Researcher: The target is an NAD(P)-binding domain-containing protein from Pseudomonadota, possibly just one domain of it: MQDCGVNRLLVTSTALLFPTDKLLDRILRFVARHNVRNANLMEETIRSSGLEWTIARVGFLNDKASIDYRQAEGSLPEGGGAISRAALANFLLSEAKQSVHVHNVVGISNK

The starting binder is a nanobody, numbered sequentially along its chain: DVQLQASGGGSVQAGGSLRLSCVASQNIDDMKTVGWYRQVPGSQRERVAQIAGDRIRYAGSVEGRFTISRDNAKNSIYLQMNNLKPEDSAVYYCKAVGRNAYWGQGTQVTVSS

Co-folded model of the target and the binder:
């Protein structure tokens, strides 16, 4: 019998929630503090849900056609920042099938 | 920081059994989610078996044949693989997830018909 994903939850969140000691990132977190607070509350709800969740934290979305992405568990990939909507969709589809990042926070960016 | 060391892979005839072991460098009691994943060259890594809290999940292709277990006293995660088939051939990776996620280096399983 194949494992079905009835308890599976995939959500997109902000890379601003990753820890940083860089001054510019701290300034950006302060400027966007309302969004950061709301994203943090959303993630708390998801973590306490009892579901098999995966949280994809991304930076700025763009409309590039590439579906290719890089990923890292617990951080943005090195040098990462933006991600196309197509690449984000590709990650979410892949994770829905493969369930590699259950109970993980994953940073995703274009290649 | 936690290091995971996977072992127990090898070559086996179809219908055979293998037991994979994954030993952590430190206590993993607080890691609520542990699992085994496999990857064939050119494909994405996929979940084979998972313990998440008190819930256990298997890929449909292995259910009834594979059993995941953990022994917290030994800082270990196991995969008992019975009735192996050629399509089970892959590199198998263990994973433990707590505040951070940690992967083993992989162990090759090769099943010949």
């Amino acid at each position: 019998m194949q494992d079905c994903g009835v308890n599976r939850l995939l959500v997109t969140s902000t890379a601003l929630l990753f820890p940083t000691d860089k001054l510019l990132d701290r300034i950006l977190r302060f400027v966007a503090r309302h969004n950061v607070r709301n994203a943090n509350l959303m993630e708390e709800t998801i973590r306490s849900s009892g579901l098999e969740w995966t949280i994809a934290r991304v930076g700025f979305l763009n409309d590039k056609a590439s579906i290719d992405y890089r990923q890292a568990e617990g951080s943005l990939p090195e040098g990462g920042g933006a991600i196309s909507r197509a690449a984000l969709a590709n990650f979410l589809l892949s994770e829905a099938k493969q369930s590699v990042h259950v109970h993980n926070v994953v940073g995703i960016s274009n290649k | 920081d936690v290091q995971l060391q996977a072992s127990g892979g090898g070559s086996v005839q179809a219908g055979g059994s293998l037991r994979l072991s994954c030993v952590a460098s430190q206590n993993i009691d607080d890691m609520k989610t542990v699992g085994w994943y496999r990857q064939v060259p050119g494909s994405q890594r996929e979940r084979v078996a998972q313990i998440a809290g008190d819930r256990i999940r298997y890929a449909g292709s292995v259910e009834g044949r594979f059993t995941i277990s953990r022994d917290n006293a030994k800082n270990s995660i196991y995969l008992q693989m019975n009735n192996l088939k050629p399509e089970d051939s892959a590199v198998y990776y263990c994973k433990a997830v707590g505040r951070n996620a940690y992967w083993g280096q992989g162990t090759q399983v090769t099943v010949s018909s």

Where do they meet?

Modeller: Mainly along the target's V100 to N104, a run of loop leading into a strand, and at the target's acidic strand residues E52 and E73. All three CDRs take part, as does the framework, where the binder's Y37 and W103 rest against target V100. Every structure and outcome here is a prediction from a structural model, unverified by measurement.

Researcher: What does K95R do, in CDR3?

Modeller: The binder's K95 forms a salt bridge with target E73 and a hydrogen bond to the backbone of target V100. With arginine, predicted binding is greatly reduced, and the model cannot place the binder reliably. The charge is the same, so the likely problem is fitting a longer side chain with a broad, flat tip.

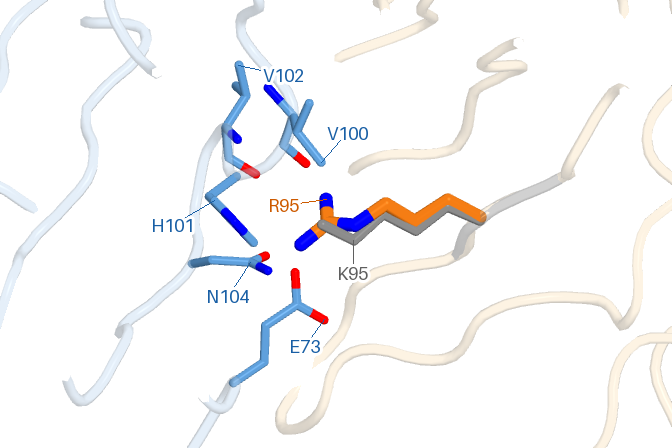
Binder replacement K95R with target E73 and V100, showing the old side chain in gray, the new one in orange and target residues in blue. Dashes in these pictures mark polar contacts in a single prediction; only those that persist from model to model count as bonds in the text.

Researcher: And T33D/A52V?

Modeller: The binder's T33, in CDR1, hydrogen bonds to target H103, which its A52, in CDR2, only grazes. This candidate ranks far lower and has no dependable pose. Aspartate may disturb the hydrogen bond, or valine may crowd the histidine, but the pair does not separate these possibilities.

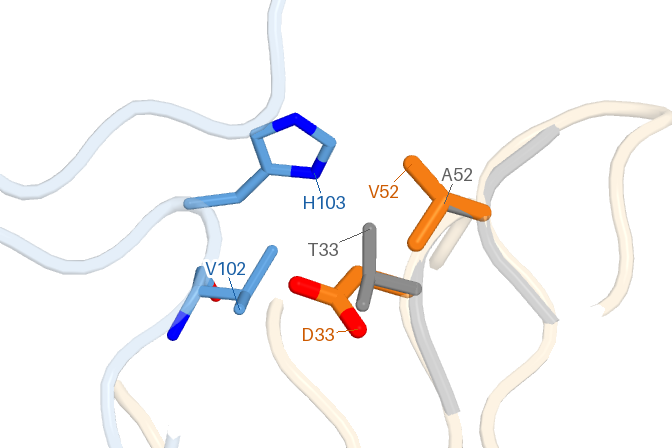
Binder replacements T33D/A52V with target V102 and H103.

Researcher: What about A52T/R57S, both in CDR2?

Modeller: Binder A52 has that faint contact with target H103, while binder R57 makes a salt bridge with target E52. The result is a large predicted loss, with the binder's position left uncertain. Serine is short and neutral and cannot supply a salt bridge, though the threonine could also contribute.

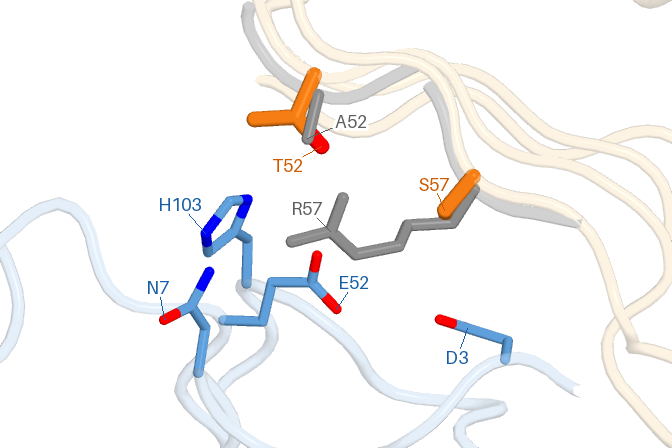
Binder replacements A52T/R57S with target E52 and H103.

Researcher: How does R55K/Y58H fare, in the same loop?

Modeller: The binder's R55 brushes target N7, G50 and E52, and its Y58 has no lasting contact. Predicted binding is essentially unchanged, so the starting design remains the parent sequence, the one each candidate is built on and compared with. Neither new residue holds on to the target. Binder Q50 gains a hydrogen bond to target E52 and binder R57 lies against that glutamate, without evident benefit. The replaced side chains probably contribute little in this design.

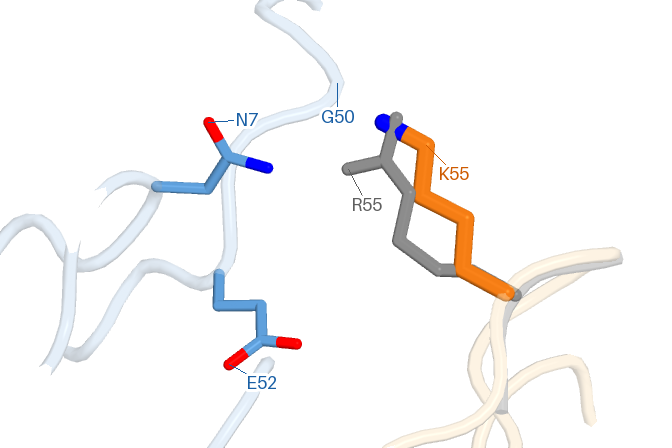
Binder replacement R55K with target N7, G50 and E52.

Researcher: What happens with T33Y?

Modeller: This replaces the binder threonine that hydrogen bonds to target H103. Predicted affinity is much lower, and no trustworthy complex emerges. Tyrosine also has a hydroxyl, but carries it at the far end of a large ring. The position seems to need a small polar group close to the backbone.

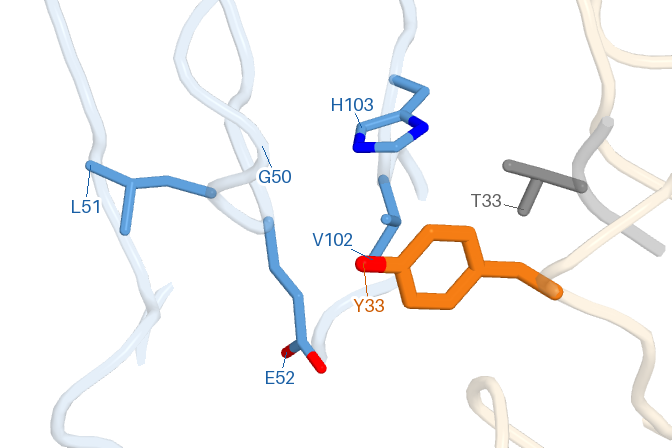
Binder replacement T33Y with target E52, V102 and H103.

Researcher: And R57I/Y58F?

Modeller: Binder R57 pairs with target E52, and binder Y58 makes no consistent contact. The candidate ranks far below the parent sequence, with no settled pose. Isoleucine offers the glutamate no charge, which is the likelier cause, although the phenylalanine is not examined separately.

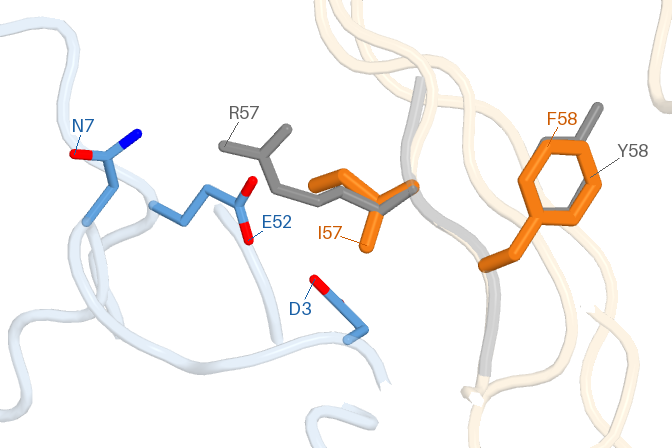
Binder replacements R57I/Y58F with target D3, N7 and E52.

Researcher: What does Q50N do?

Modeller: The binder's Q50, in CDR2, lies against target V102. Predicted binding is improved, and this candidate becomes the parent sequence. Asparagine keeps the amide on a shorter chain and only just reaches that valine, while binder R57 now packs against target E52 in addition to their salt bridge. The shorter residue may let its neighbours settle. However, the same packing appears with R55K/Y58H without a gain, so the contacts do not fully explain the result.

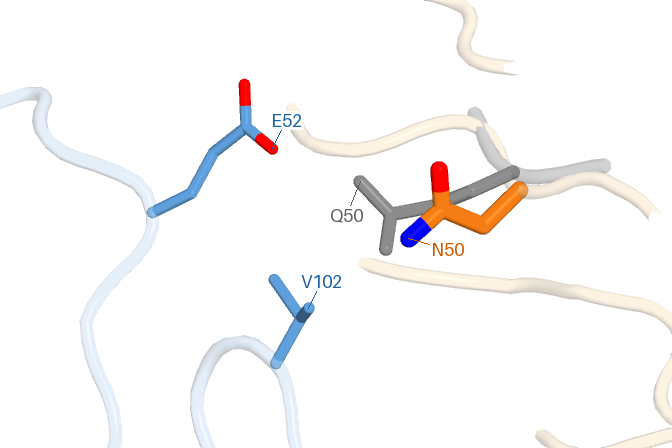
Binder replacement Q50N with target E52 and V102.

Researcher: With N50 in place, what about R57Y?

Modeller: Binder R57 has both packing and charge pairing with target E52. Tyrosine brings a large predicted loss, and the model finds no convincing arrangement. This replacement isolates the position. Together with the serine and isoleucine candidates, it suggests that a neutral side chain, small or bulky, cannot stand in for the positive charge.

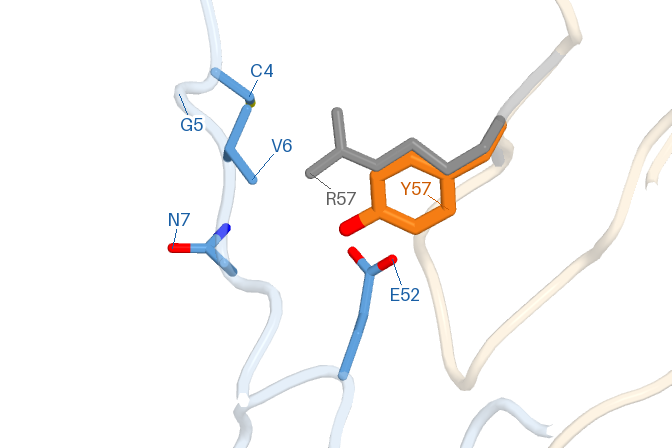
Binder replacement R57Y with target N7 and E52.

Researcher: How about V97I, in CDR3?

Modeller: The binder's V97 sits against target H103. With isoleucine, the candidate ranks much lower. The new residue makes only glancing contact with target V102, H103 and N104. A larger side chain giving poorer packing suggests a closely fitted spot, where even an extra methylene disturbs the seating.

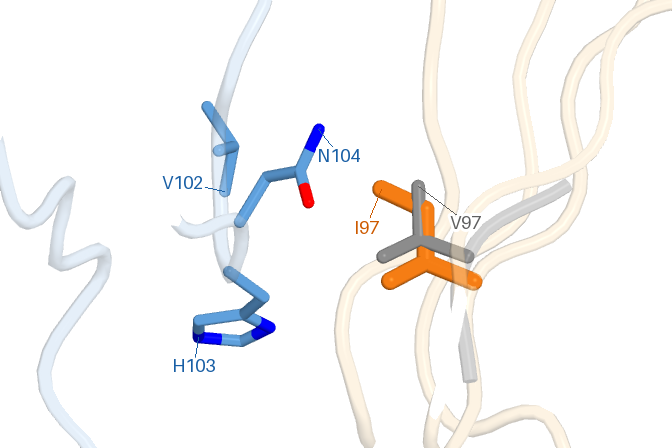
Binder replacement V97I with target V102, H103 and N104.

Researcher: And K95R/A101V?

Modeller: Binder K95 engages target E73 and the backbone of target V100, while binder A101, also in CDR3, lightly touches target E73 and N104. Predicted binding is sharply reduced. The arginine loses the salt bridge and bonds to the backbone of target V102 instead, and the valine meets target N104.

Other contacts shift too. The binder gains hydrogen bonds from Y37 to the target's S99 backbone and from N50 to target E52, plus a salt bridge from R55 to target D3. Binder K32 stops packing against target H103, as does binder R57 against target E52. The new contacts apparently cannot repay those lost. K95R alone is damaging in the starting design, so the valine's share is unclear.

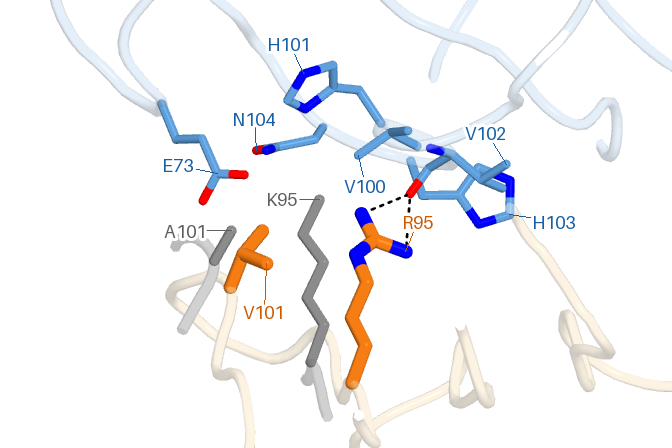
Binder replacements K95R/A101V with target E73, V100, V102 and N104.

Researcher: What about K32R/A101S?

Modeller: The binder's K32, in CDR1, rests on target H103, and its A101 skims target E73 and N104. The pair gives a predicted gain and is carried forward as the parent sequence. Binder R32 keeps the packing and adds a hydrogen bond to the histidine, while binder S101 hydrogen bonds to target E73. Arginine offers a flat surface edged with donors, and serine adds a donor with little bulk. Either or both could account for the gain.

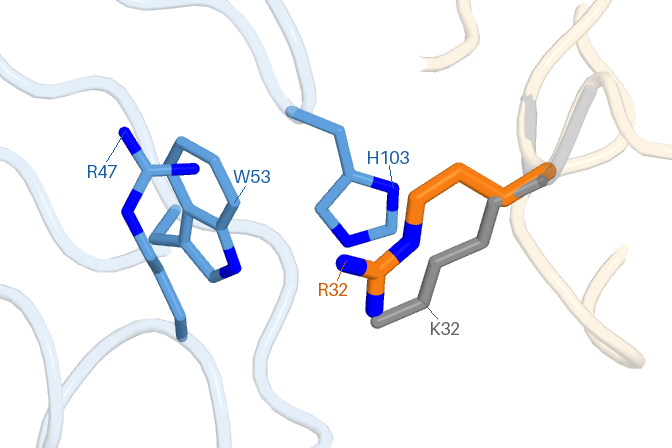
Binder replacement K32R with target R47, W53 and H103.

Researcher: What does K95R do in this parent sequence?

Modeller: Here binder K95 hydrogen bonds to target N104 as well as holding target E73 and the V100 backbone. The candidate ranks far lower, and its placement is unreliable. Lysine's compact ammonium group probably fits among these partners in a way that arginine's guanidinium cannot.

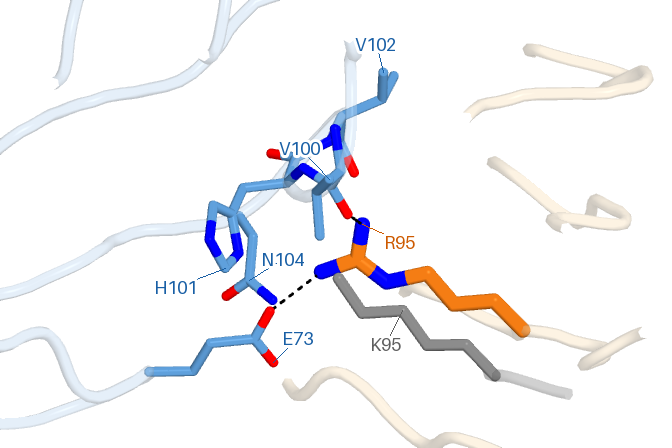
Binder replacement K95R with target E73, V100 and N104.

Researcher: And A52V/K95R together?

Modeller: Binder A52 lies at the fringe of target E52, V102 and H103, and binder K95 has the partners just described. Predicted affinity falls steeply, with no well-defined complex. The arginine is enough to explain that, so we learn little about the valine, except that it offers no rescue.

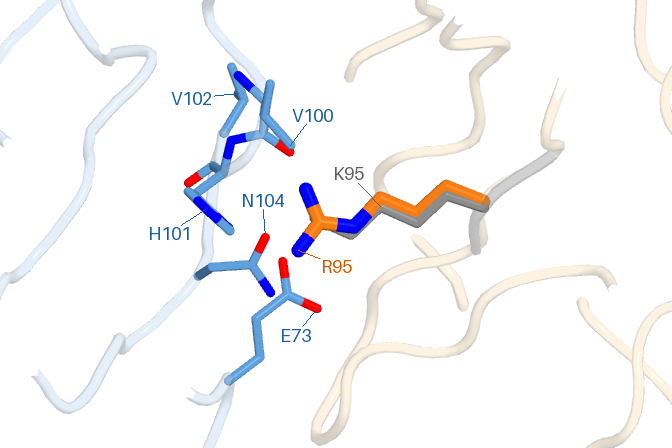
Binder replacement K95R with target E73, V100, V102 and N104.

Researcher: How does T33I/Y58H compare?

Modeller: The binder's T33 still hydrogen bonds to target H103, and its Y58 has no regular partner. There is a large predicted loss, and the pose is unresolved. Y58H appears earlier in a candidate with unchanged ranking, which points toward T33I. Isoleucine keeps threonine's branching but is larger and lacks the hydroxyl. That fits the tyrosine and aspartate results, suggesting a need for both small size and a neutral polar group.

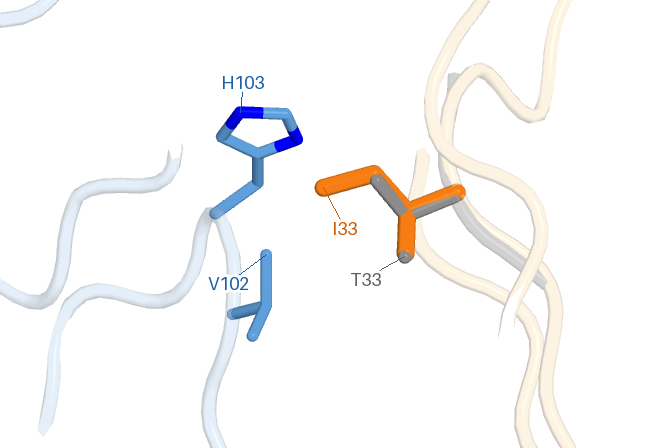
Binder replacement T33I with target V102 and H103.

Researcher: What about S101D?

Modeller: Binder S101 hydrogen bonds to target E73. With aspartate, predicted binding is strongly reduced, and the model is unsure where the binder sits. The replacement removes a donor and puts a negative charge beside the glutamate, so repulsion is a likely cause.

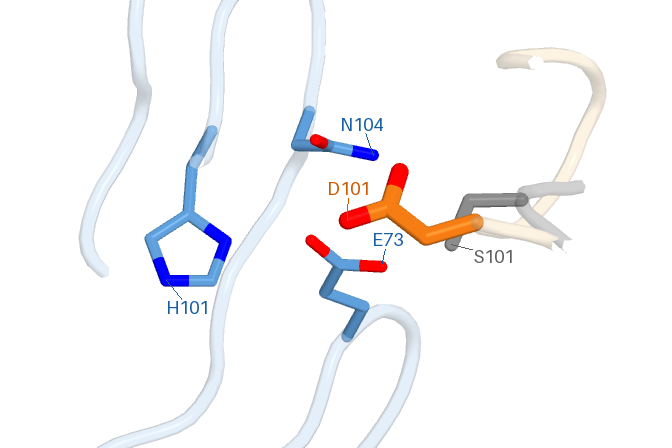
Binder replacement S101D with target E73, H101 and N104.

Researcher: And R32I/V97T?

Modeller: Binder R32 packs against target H103 and hydrogen bonds to it, while binder V97 contacts target H103 and N104. This candidate ranks lower, though the drop is less severe than the other losses. Both new residues still lie against the histidine, but isoleucine cannot make the hydrogen bond, and threonine loses the packing with target N104. Either could matter, and the parent sequence stays.

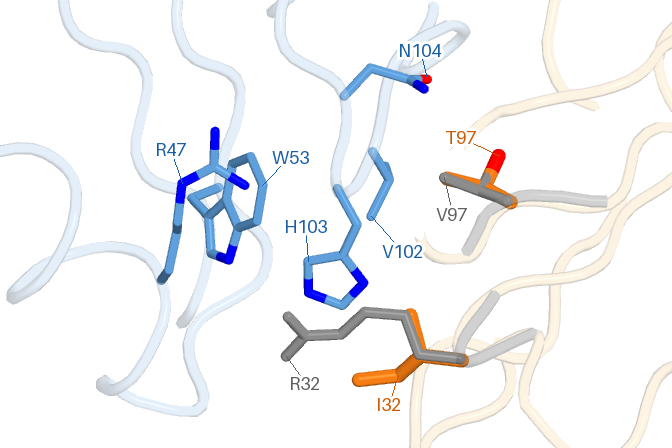
Binder replacements R32I/V97T with target H103 and N104.

Researcher: Which design comes out best overall?

Modeller: The one carrying K32R/Q50N/A101S, which ranks higher than the start and has a confidently predicted interface: DVQLQASGGGSVQAGGSLRLSCVASQNIDDMRTVGWYRQVPGSQRERVANIAGDRIRYAGSVEGRFTISRDNAKNSIYLQMNNLKPEDSAVYYCKAVGRNSYWGQGTQVTVSS

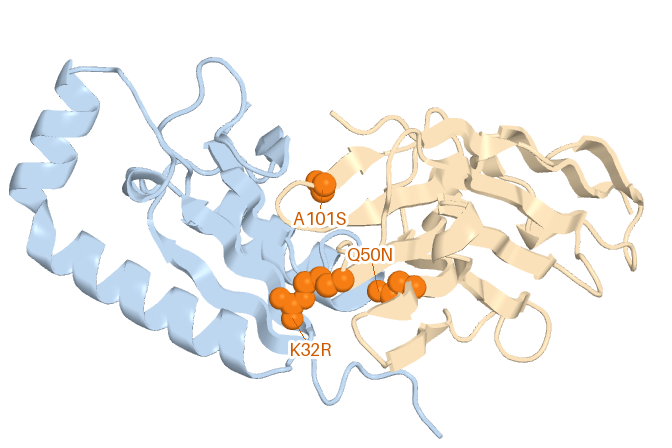
The whole final complex, with the target in pale blue, the binder in pale orange and the side chains changed by K32R/Q50N/A101S as orange spheres.

Researcher: So what does this target want from a binder?

Modeller: The predictions favor positive partners for its glutamates: binder K95, specifically lysine, for target E73, and binder R57 for target E52. Around target H103, they favor the binder's small polar T33 and closely fitting V97. Binder R32 and S101 are favored as a pair, adding hydrogen bonds to target H103 and E73, and asparagine is preferred to glutamine at binder position 50.

Binder R55, though replaceable by lysine early on, also forms a salt bridge with target E52 in the final design. The framework supplies further contacts, whose importance no candidate probes: binder Y37 and W103 at target V100, binder Q44 at target Y69 and S94, and binder R47 at target D3, Q98 and S99.

On the binder, the predictions argue against arginine at 95, neutral residues at 57, extra bulk at 33 or 97, and negative charge at 101. They favor small adjustments that preserve the charge pairs at target E52 and E73 and the close fit around target H103.